Student: The target is a DUF2760 domain-containing protein, or one domain of it: MGRLGTALTLFFKILFNRETAEKAQAVLLLPAAGEAPAPTTKPEPPKPAEPPKPAVPRGVDALVLLAALQREARFLDLFQEDLSSFADAQIGAAVRDVHRDTKATLERIFGIERLRDEEEGTSIAVPAGFNPLELRLVGSVGATPPETARLVHAGWRATKCELPKWNGQPEAAKILAPAEAEV

The starting minibinder is: SAEQRYRDKRAEATRLMEQNAARGDFEGAYKLAMLQYRLSLDPRLRPYLAGKAEHYRRLWIAQLAAQ

The two are predicted to dock like this:
């Protein structure tokens, strides 16, 4: 039985016997027997330079959002379509699913809710020092803000912002949806 | 039910295309089938609409050839 036959026998024992494989692995992890570790200090090899991170395209979050809206709701297909040659009933039937799916996608990502809880058309108080980013007065506003105003739009708030992760491929970052070809 | 919603949606899409086709407007029927196809994610409805679009495209071409 030559060294080749012994090597093959050991190889098959390791392959088909878990206990032998575990013992072989343990021996391979031990320092060499009977040799005291030399007290040598090898210089640690220089750490490999971390590869440059891919450049993040400006506005990638907006591209990711558009891609999600197209993937989940055909948003771009709708807003790039020339609807001028279709009847209102035809547009309504074709758009209904896009409307439902767009709403679901925006709700999932942003948790959209009304900014104001009051019913539109009702009078609301205008507190002193109100934040004009949250309440915009329209119409003829005198030198002093009025004490009340009629709520004409409740506004909108996002309660979260859970965008899908960007795939990290800068050369494809502006591809919002693949072309599709049938075979 | 999901099955009823599919049948109702297919029936609505078909009626709208047939309104164009009934008046000889095969171009309009084709364009509507393509619009509905592009705007749909439904895996059963998309092959149906693609088939309707091809059907009306052939009728439209034949209509042009007869002029």
């Amino acid at each position: 039985m030559g060294r080749l036959g012994t090597a093959l026998t050991l190889f098959f024992k390791i392959l088909f016997n878990r206990e032998t494989a575990e013992k072989a692995q343990a021996v391979l992890l031990l320092p060499a027997a009977g040799e005291a570790p030399a007290p040598t200090t090898k210089p640690e090899p220089p750490k490999p330079a971390e590869p440059p991170k891919p450049a993040v395209p400006r506005g990638v979050d907006a591209l990711v959002l558009l891609a999600a809206l197209q993937r989940e709701a055909r948003f771009l297909d709708l807003f790039q379509e020339d609807l001028s040659s279709f009847a209102d009933a035809q547009i309504g039937a074709a758009v209904r699913d896009v409307h439902r799916d767009t709403k679901a996608t925006l709700e999932r990502i942003f948790g959209i809710e009304r900014l104001r809880d009051e019913e539109e058309g009702t009078s609301i108080a205008v507190p002193a020092g109100f934040n004009p980013l949250e309440l915009r007065l329209v119409g003829s506003v005198g030198a002093t803000p009025p004490e009340t105003a009629r709520l004409v739009h409740a506004g909108w708030r996002a309660t979260k912002c859970e965008l899908p992760k960007w795939n990290g491929q800068p050369e494809a970052a502006k591809i919002l949806a693949p072309a599709e070809a049938e075979v | 039910s999901a099955e009823q919603r599919y049948r109702d949606k297919r029936a609505e899409a078909t009626r709208l295309m047939e309104q164009n086709a009934a008046r000889g407007d095969f171009e309009g029927a084709y364009k509507l089938a393509m619009l509905q196809y592009r705007l749909s994610l439904d895996p059963r409805l998309r092959p149906y609409l693609a088939g309707k679009a091809e059907h009306y495209r052939r009728l439209w071409i034949a209509q042009l050839a007869a002029q």

Where do they meet?

Tutor: The binder's second helix lays Leu32, Leu35 and Leu39 across a largely nonpolar target patch that includes Leu78, Leu83, Phe86, Ala94 and Val98. Around it, binder Lys9, Glu12 and Arg38 form salt bridges with target Asp97, Arg96 and Glu81, respectively. All structures and outcomes here are computed predictions, untested by experiment. Each trial mutates the template, meaning the best binder so far.

Student: What happens with Lys31Tyr + Leu39Ile + Arg46Glu?

Tutor: Predicted affinity is much lower, and no reliable pose emerges. In the template, Lys31 rests on target Phe86, and Leu39 on target Asp77, Leu78, Ala94 and Val98. Isoleucine branches nearer the backbone and may fit poorly there. Arg46 sits uncomfortably near target Arg74 but also pairs with target Glu180, so reversing its charge is a trade.

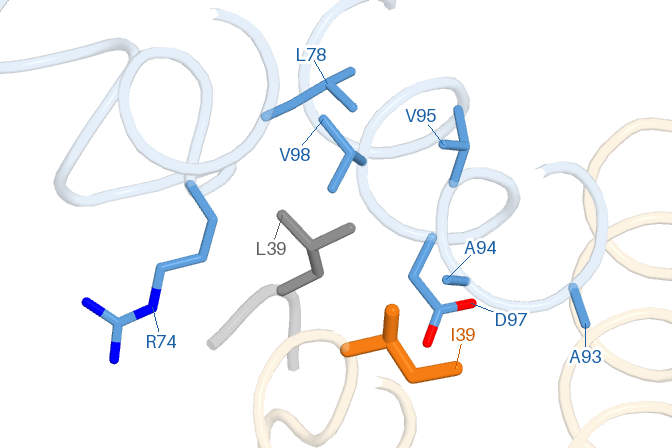
Leu39Ile overlaid on the template's pose near target Leu78, Ala94 and Val98, with the old side chain gray, the new one orange and target residues blue. Each close-up shows one of several predicted models, with close polar atoms joined by dashes; the text counts only contacts that most of the models share.

Student: And Lys9Asn + Leu35His + Arg38Gln?

Tutor: This also gives far lower predicted affinity and an uncertain placement. Neutral residues cannot keep the salt bridges to target Asp97 and Glu81, while polar histidine replaces a leucine nestled against target Leu83, Phe86 and Ala94. Their separate costs are unknown.

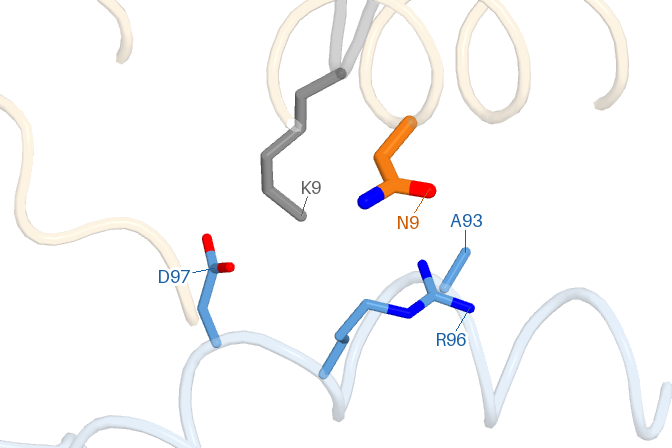
Lys9Asn overlaid on the template's pose beside target Ala93, Arg96 and Asp97.

Student: How does Leu16Ile + Leu32Val + Leu41Phe fare?

Tutor: Predicted affinity falls steeply, with no trustworthy pose, although all three stay hydrophobic. Binder Leu16 only grazes the target, Leu32 contacts target Phe86 and Gln90, and Leu41, in a loop, lies against target Glu72 and Arg74. Valine may be too short, or phenylalanine ill suited to charged neighbours.

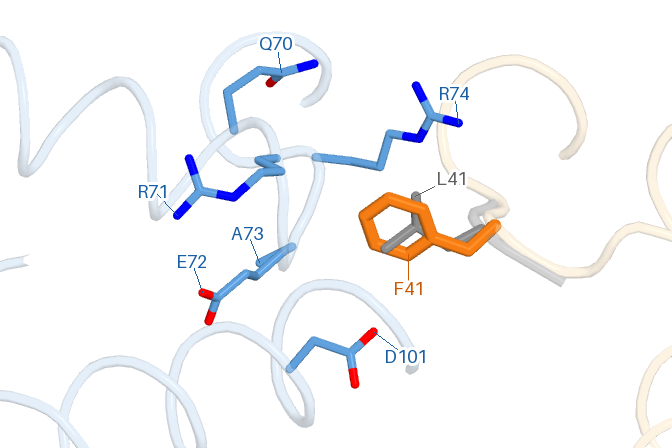
Leu41Phe near target Glu72, Arg74 and Asp101.

Student: What about Arg38Gly + Leu39Gln + Leu41Phe?

Tutor: Expected affinity is far lower, and the complex is again uncertain. Glycine gives up the bridge to target Glu81 and tends to loosen helices, while glutamine brings an amide to the nonpolar surface around target Leu78 and Val98. Either could hurt, whatever Phe41 does.

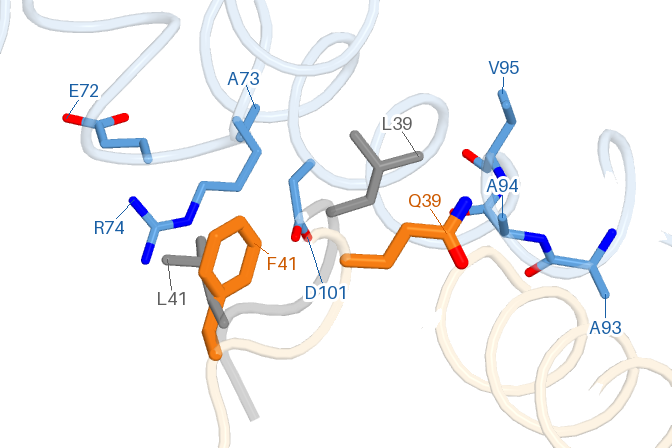
Leu41Phe and Leu39Gln overlaid on the template's pose near target Glu72, Arg74 and Ala94.

Student: And Leu16Glu + Leu32Lys + Leu41Ile?

Tutor: The prediction is for much lower affinity, without a dependable pose. Positions 16 and 32 on the binder become charged, and lysine probably covers target Phe86 less well than leucine. Isoleucine at 41 offers nothing polar to target Glu72.

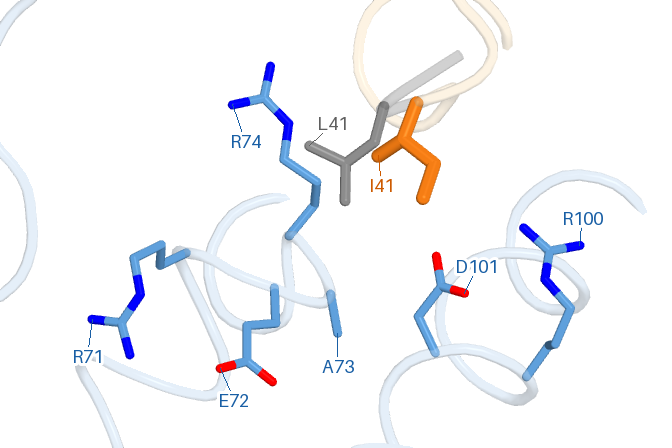
Leu41Ile beside target Glu72, Arg74 and Asp101.

Student: What does Glu12Lys + Lys31Met + Leu32Gln do?

Tutor: It lowers predicted affinity sharply and leaves the binder's position unresolved. Binder Glu12 pairs with target Arg96, which lysine would repel. Both binder residues 31 and 32 change against target Phe86 too, so repulsion is only one candidate. The starting design remains the template.

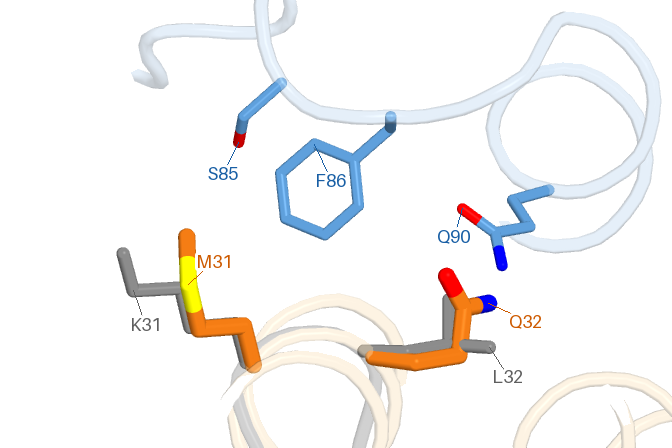
Leu32Gln and Lys31Met overlaid on the template's pose near target Phe86 and Gln90.

Student: How about Lys9Ala + Leu32Phe + Leu41Arg?

Tutor: Predicted affinity is higher, and this becomes the template. Arg41 still lies against target Glu72 and Arg74, but adds hydrogen bonds to the backbone of target Arg71 and Glu72 and a salt bridge to target Asp101. Its long, positive side chain seems well matched to those oxygens. Phe32 meets target Phe86 and Gln90 with a broader surface than leucine.

Ala9 gives up target Asp97 and touches target Arg96, while binder Tyr6 now hydrogen-bonds to that aspartate. The binder also loses Glu12's salt bridge, Asn20's hydrogen bond to target Gln90 and Leu35's contact with target Leu83. The gain belongs to the combination.

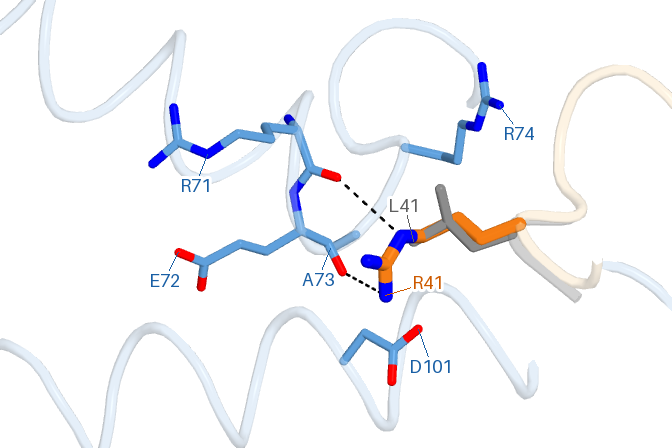
Leu41Arg among target Arg71, Glu72, Arg74 and Asp101.

Student: From there, what about Lys31Val + Phe32Gln + Arg41Tyr?

Tutor: Modelled affinity is much lower, with no convincing pose. Tyrosine cannot replace arginine's charge at target Asp101, and valine and glutamine probably cover target Phe86 less fully.

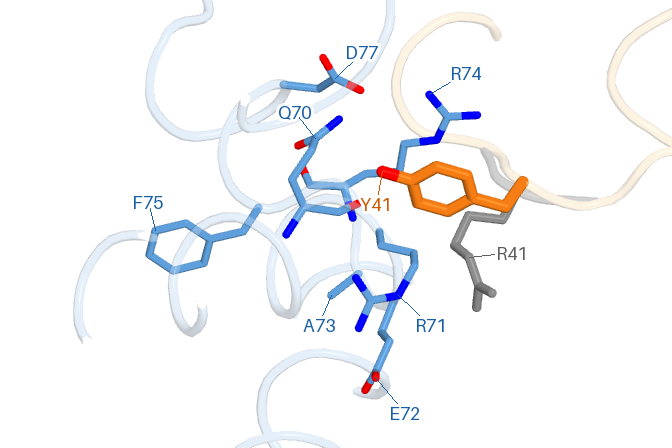
Arg41Tyr overlaid on the template's pose near target Arg71, Glu72 and Arg74.

Student: And Phe32His + Arg38Trp + Leu39Trp?

Tutor: A large drop in predicted affinity follows, and the docking is uncertain. Histidine offers target Phe86 a more polar ring, Trp38 cannot form a salt bridge with target Glu81, and Trp39 may be too bulky for the space by target Leu78 and Val98.

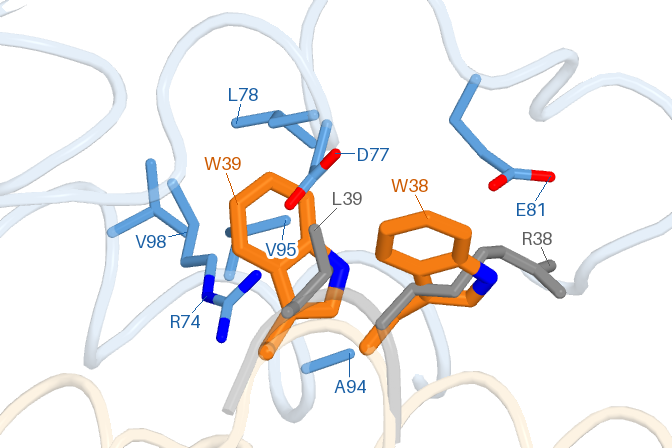
Leu39Trp and Arg38Trp overlaid on the template's pose near target Leu78, Glu81 and Val98.

Student: What comes of Leu16Pro + Phe32Lys + Arg41Asp?

Tutor: Far lower predicted affinity, with no settled pose. Proline could kink the binder's first helix where Leu16 meets target Ala89 and Gln90. Lysine removes the ring against target Phe86, and aspartate would face target Asp101 with the same charge.

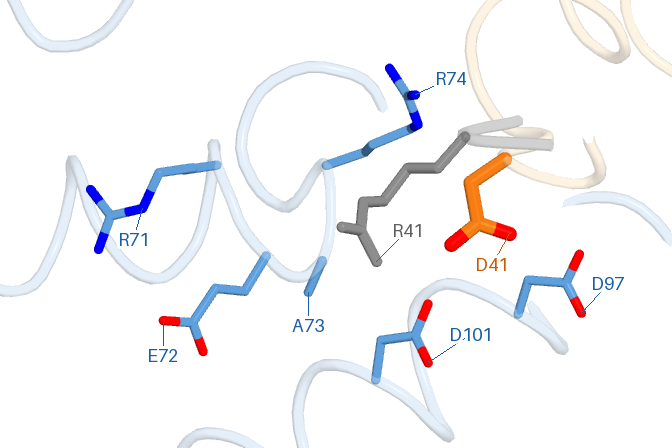
Arg41Asp near target Glu72, Arg74 and Asp101.

Student: And Tyr6Gln + Leu35His + Arg41Gln?

Tutor: Here too affinity is predicted to be much lower, and the placement is unreliable. The binder loses Tyr6's ring against target Asp97 and Arg100, and Leu35's nonpolar contact with target Phe86 and Ala94. Gln41 could donate hydrogen bonds, but lacks arginine's reach and charge.

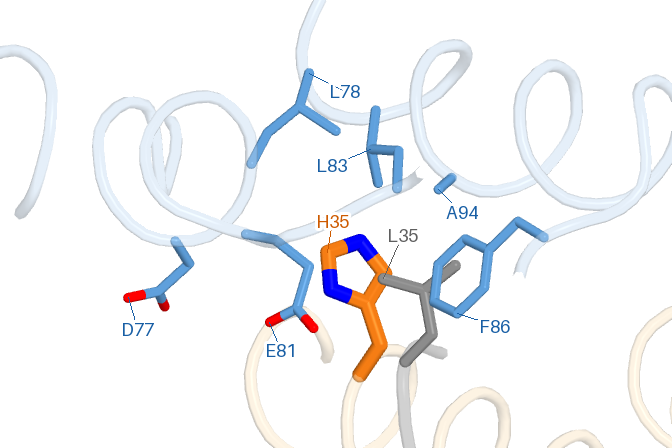
Leu35His among target Glu81, Leu83, Phe86 and Ala94.

Student: What happens with Ala9Lys + Gln36Phe + Pro47Ala?

Tutor: Predicted affinity is much higher, making this the new template. Restored Lys9 bridges to target Asp97 again, despite sitting near target Arg100. Gln36 has no lasting target contact, whereas Phe36 settles on target Ala93 and Ala94, whose small side chains plausibly leave room for a ring. Neither proline nor alanine at binder position 47 steadily touches the target.

Binder Tyr6 loses its contacts, but Glu12, Asn20 and Leu35 regain target Arg96, Gln90 and Leu83, respectively. Extra packing and recovered polar bonds may both contribute.

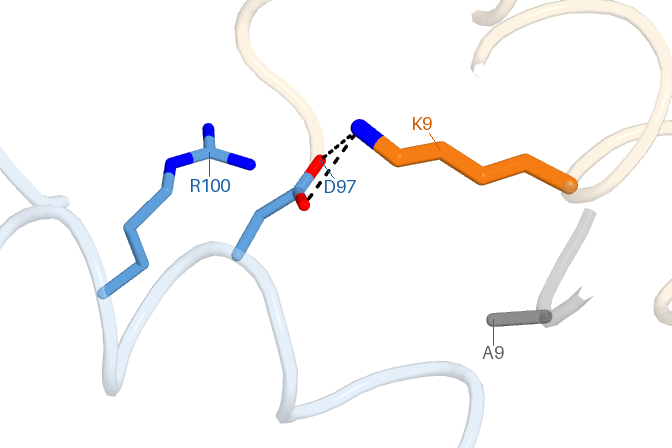
Ala9Lys beside target Asp97 and Arg100, with the old binder overlaid on the new pose.

Student: How does Leu16Phe + Asn20Phe + Lys31Leu do?

Tutor: Predicted affinity is far lower, though the binder still docks. Its Phe16 keeps target Ala89 and Gln90 and adds Ala93, and its Leu31 still touches target Phe86. Phe20 rests on target Gln90 but cannot keep asparagine's hydrogen bond. Binder Lys9 gains a hydrogen bond to target Ala93's backbone and trades target Arg100 for Arg96 as a like-charged neighbour. The lost bond may matter, but these contacts hardly explain so large a drop.

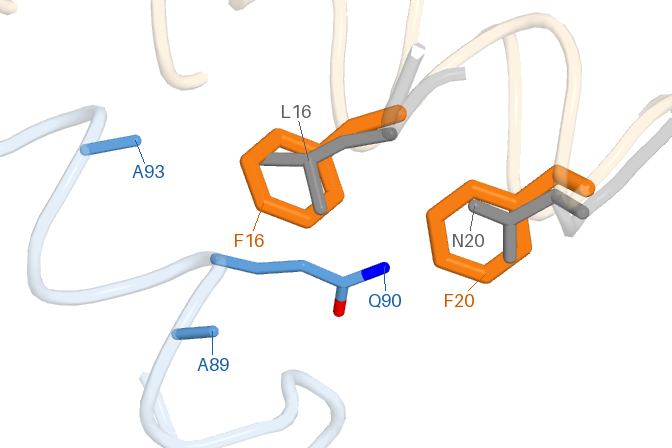
Leu16Phe and Asn20Phe near target Ala89, Gln90 and Ala93.

Student: And Asn20Tyr + Phe32Leu + Arg38Glu?

Tutor: That yields much lower expected affinity and no credible pose. Glu38 would repel target Glu81, Tyr20 may be too large to keep the bond to target Gln90, and Leu32 shrinks the surface against target Phe86. The starting design docks with that leucine, so it seems an unlikely sole cause.

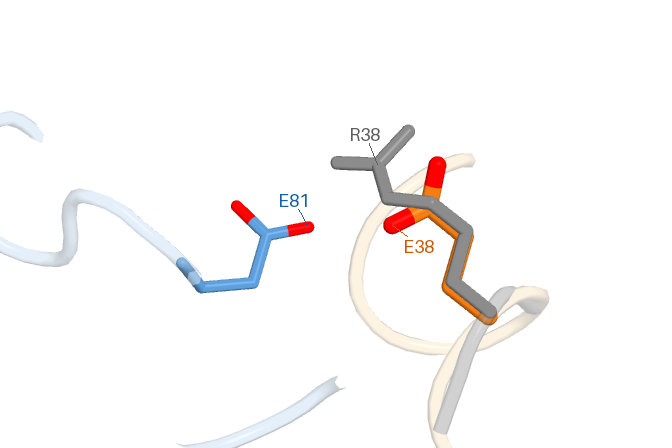
Arg38Glu overlaid on the template's pose beside target Glu81.

Student: What about Asn20Asp + Arg44Gln + His55Tyr?

Tutor: Predicted affinity is higher, so these mutations are kept. Asp20 preserves the hydrogen bond to target Gln90, and its charged group may accept it more strongly. Binder positions 44 and 55, in the third helix, make no persistent target contact before or after, so the contacts leave the gain largely unexplained.

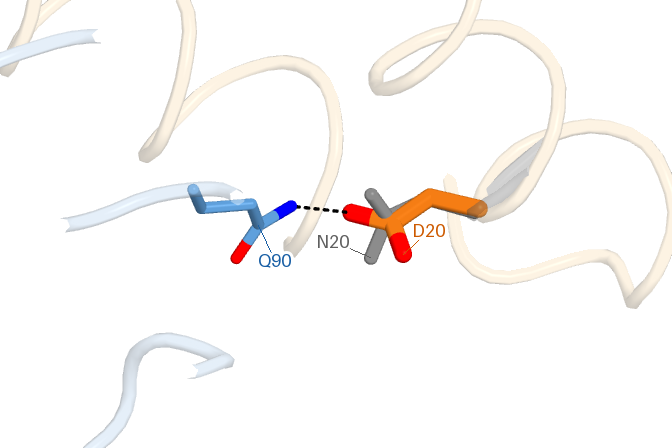
Asn20Asp beside target Gln90, with the old binder overlaid on the new pose.

Student: Which design is best overall?

Tutor: This one, with a confidently modelled interface and far higher predicted affinity than the start. It carries Asn20Asp + Leu32Phe + Gln36Phe + Leu41Arg + Arg44Gln + Pro47Ala + His55Tyr.

Its sequence is: SAEQRYRDKRAEATRLMEQDAARGDFEGAYKFAMLFYRLSRDPQLRAYLAGKAEYYRRLWIAQLAAQ

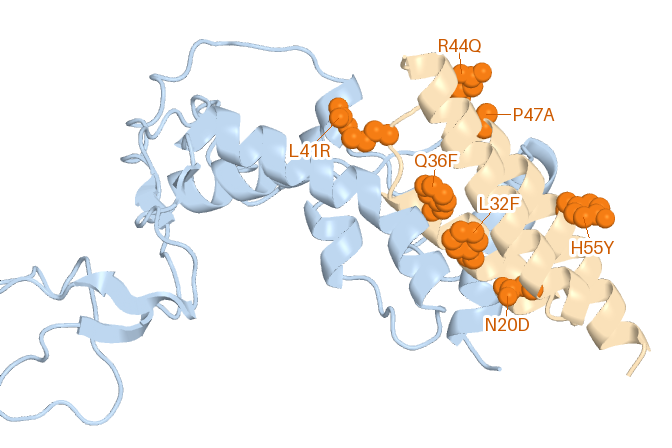
The whole final complex, with the target pale blue, the binder pale orange and side chains that differ from the start as orange spheres.

Student: So what does this target want from a binder?

Tutor: The predictions favor a hydrophobic second helix, with Phe32 on target Phe86, Phe36 over target Ala93 and Ala94, and Leu35 and Leu39 covering the patch formed by target Leu78, Leu83, Ala94 and Val98. Around that core they favor matched charges: binder Lys9 with target Asp97, Glu12 with Arg96, Arg38 with Glu81, and Arg41 with Asp101 and the nearby target backbone. Binder position 20 suits a small hydrogen-bonding partner for target Gln90, while Leu16 and Lys31 add packing at the edge.

They disfavor polar replacements at binder positions 32, 35 and 39, rings at 20, reversed charges at 12, 38 and 41, and replacing Arg41 with a neutral residue. Since every trial changes several residues together, these preferences are inferred from combinations.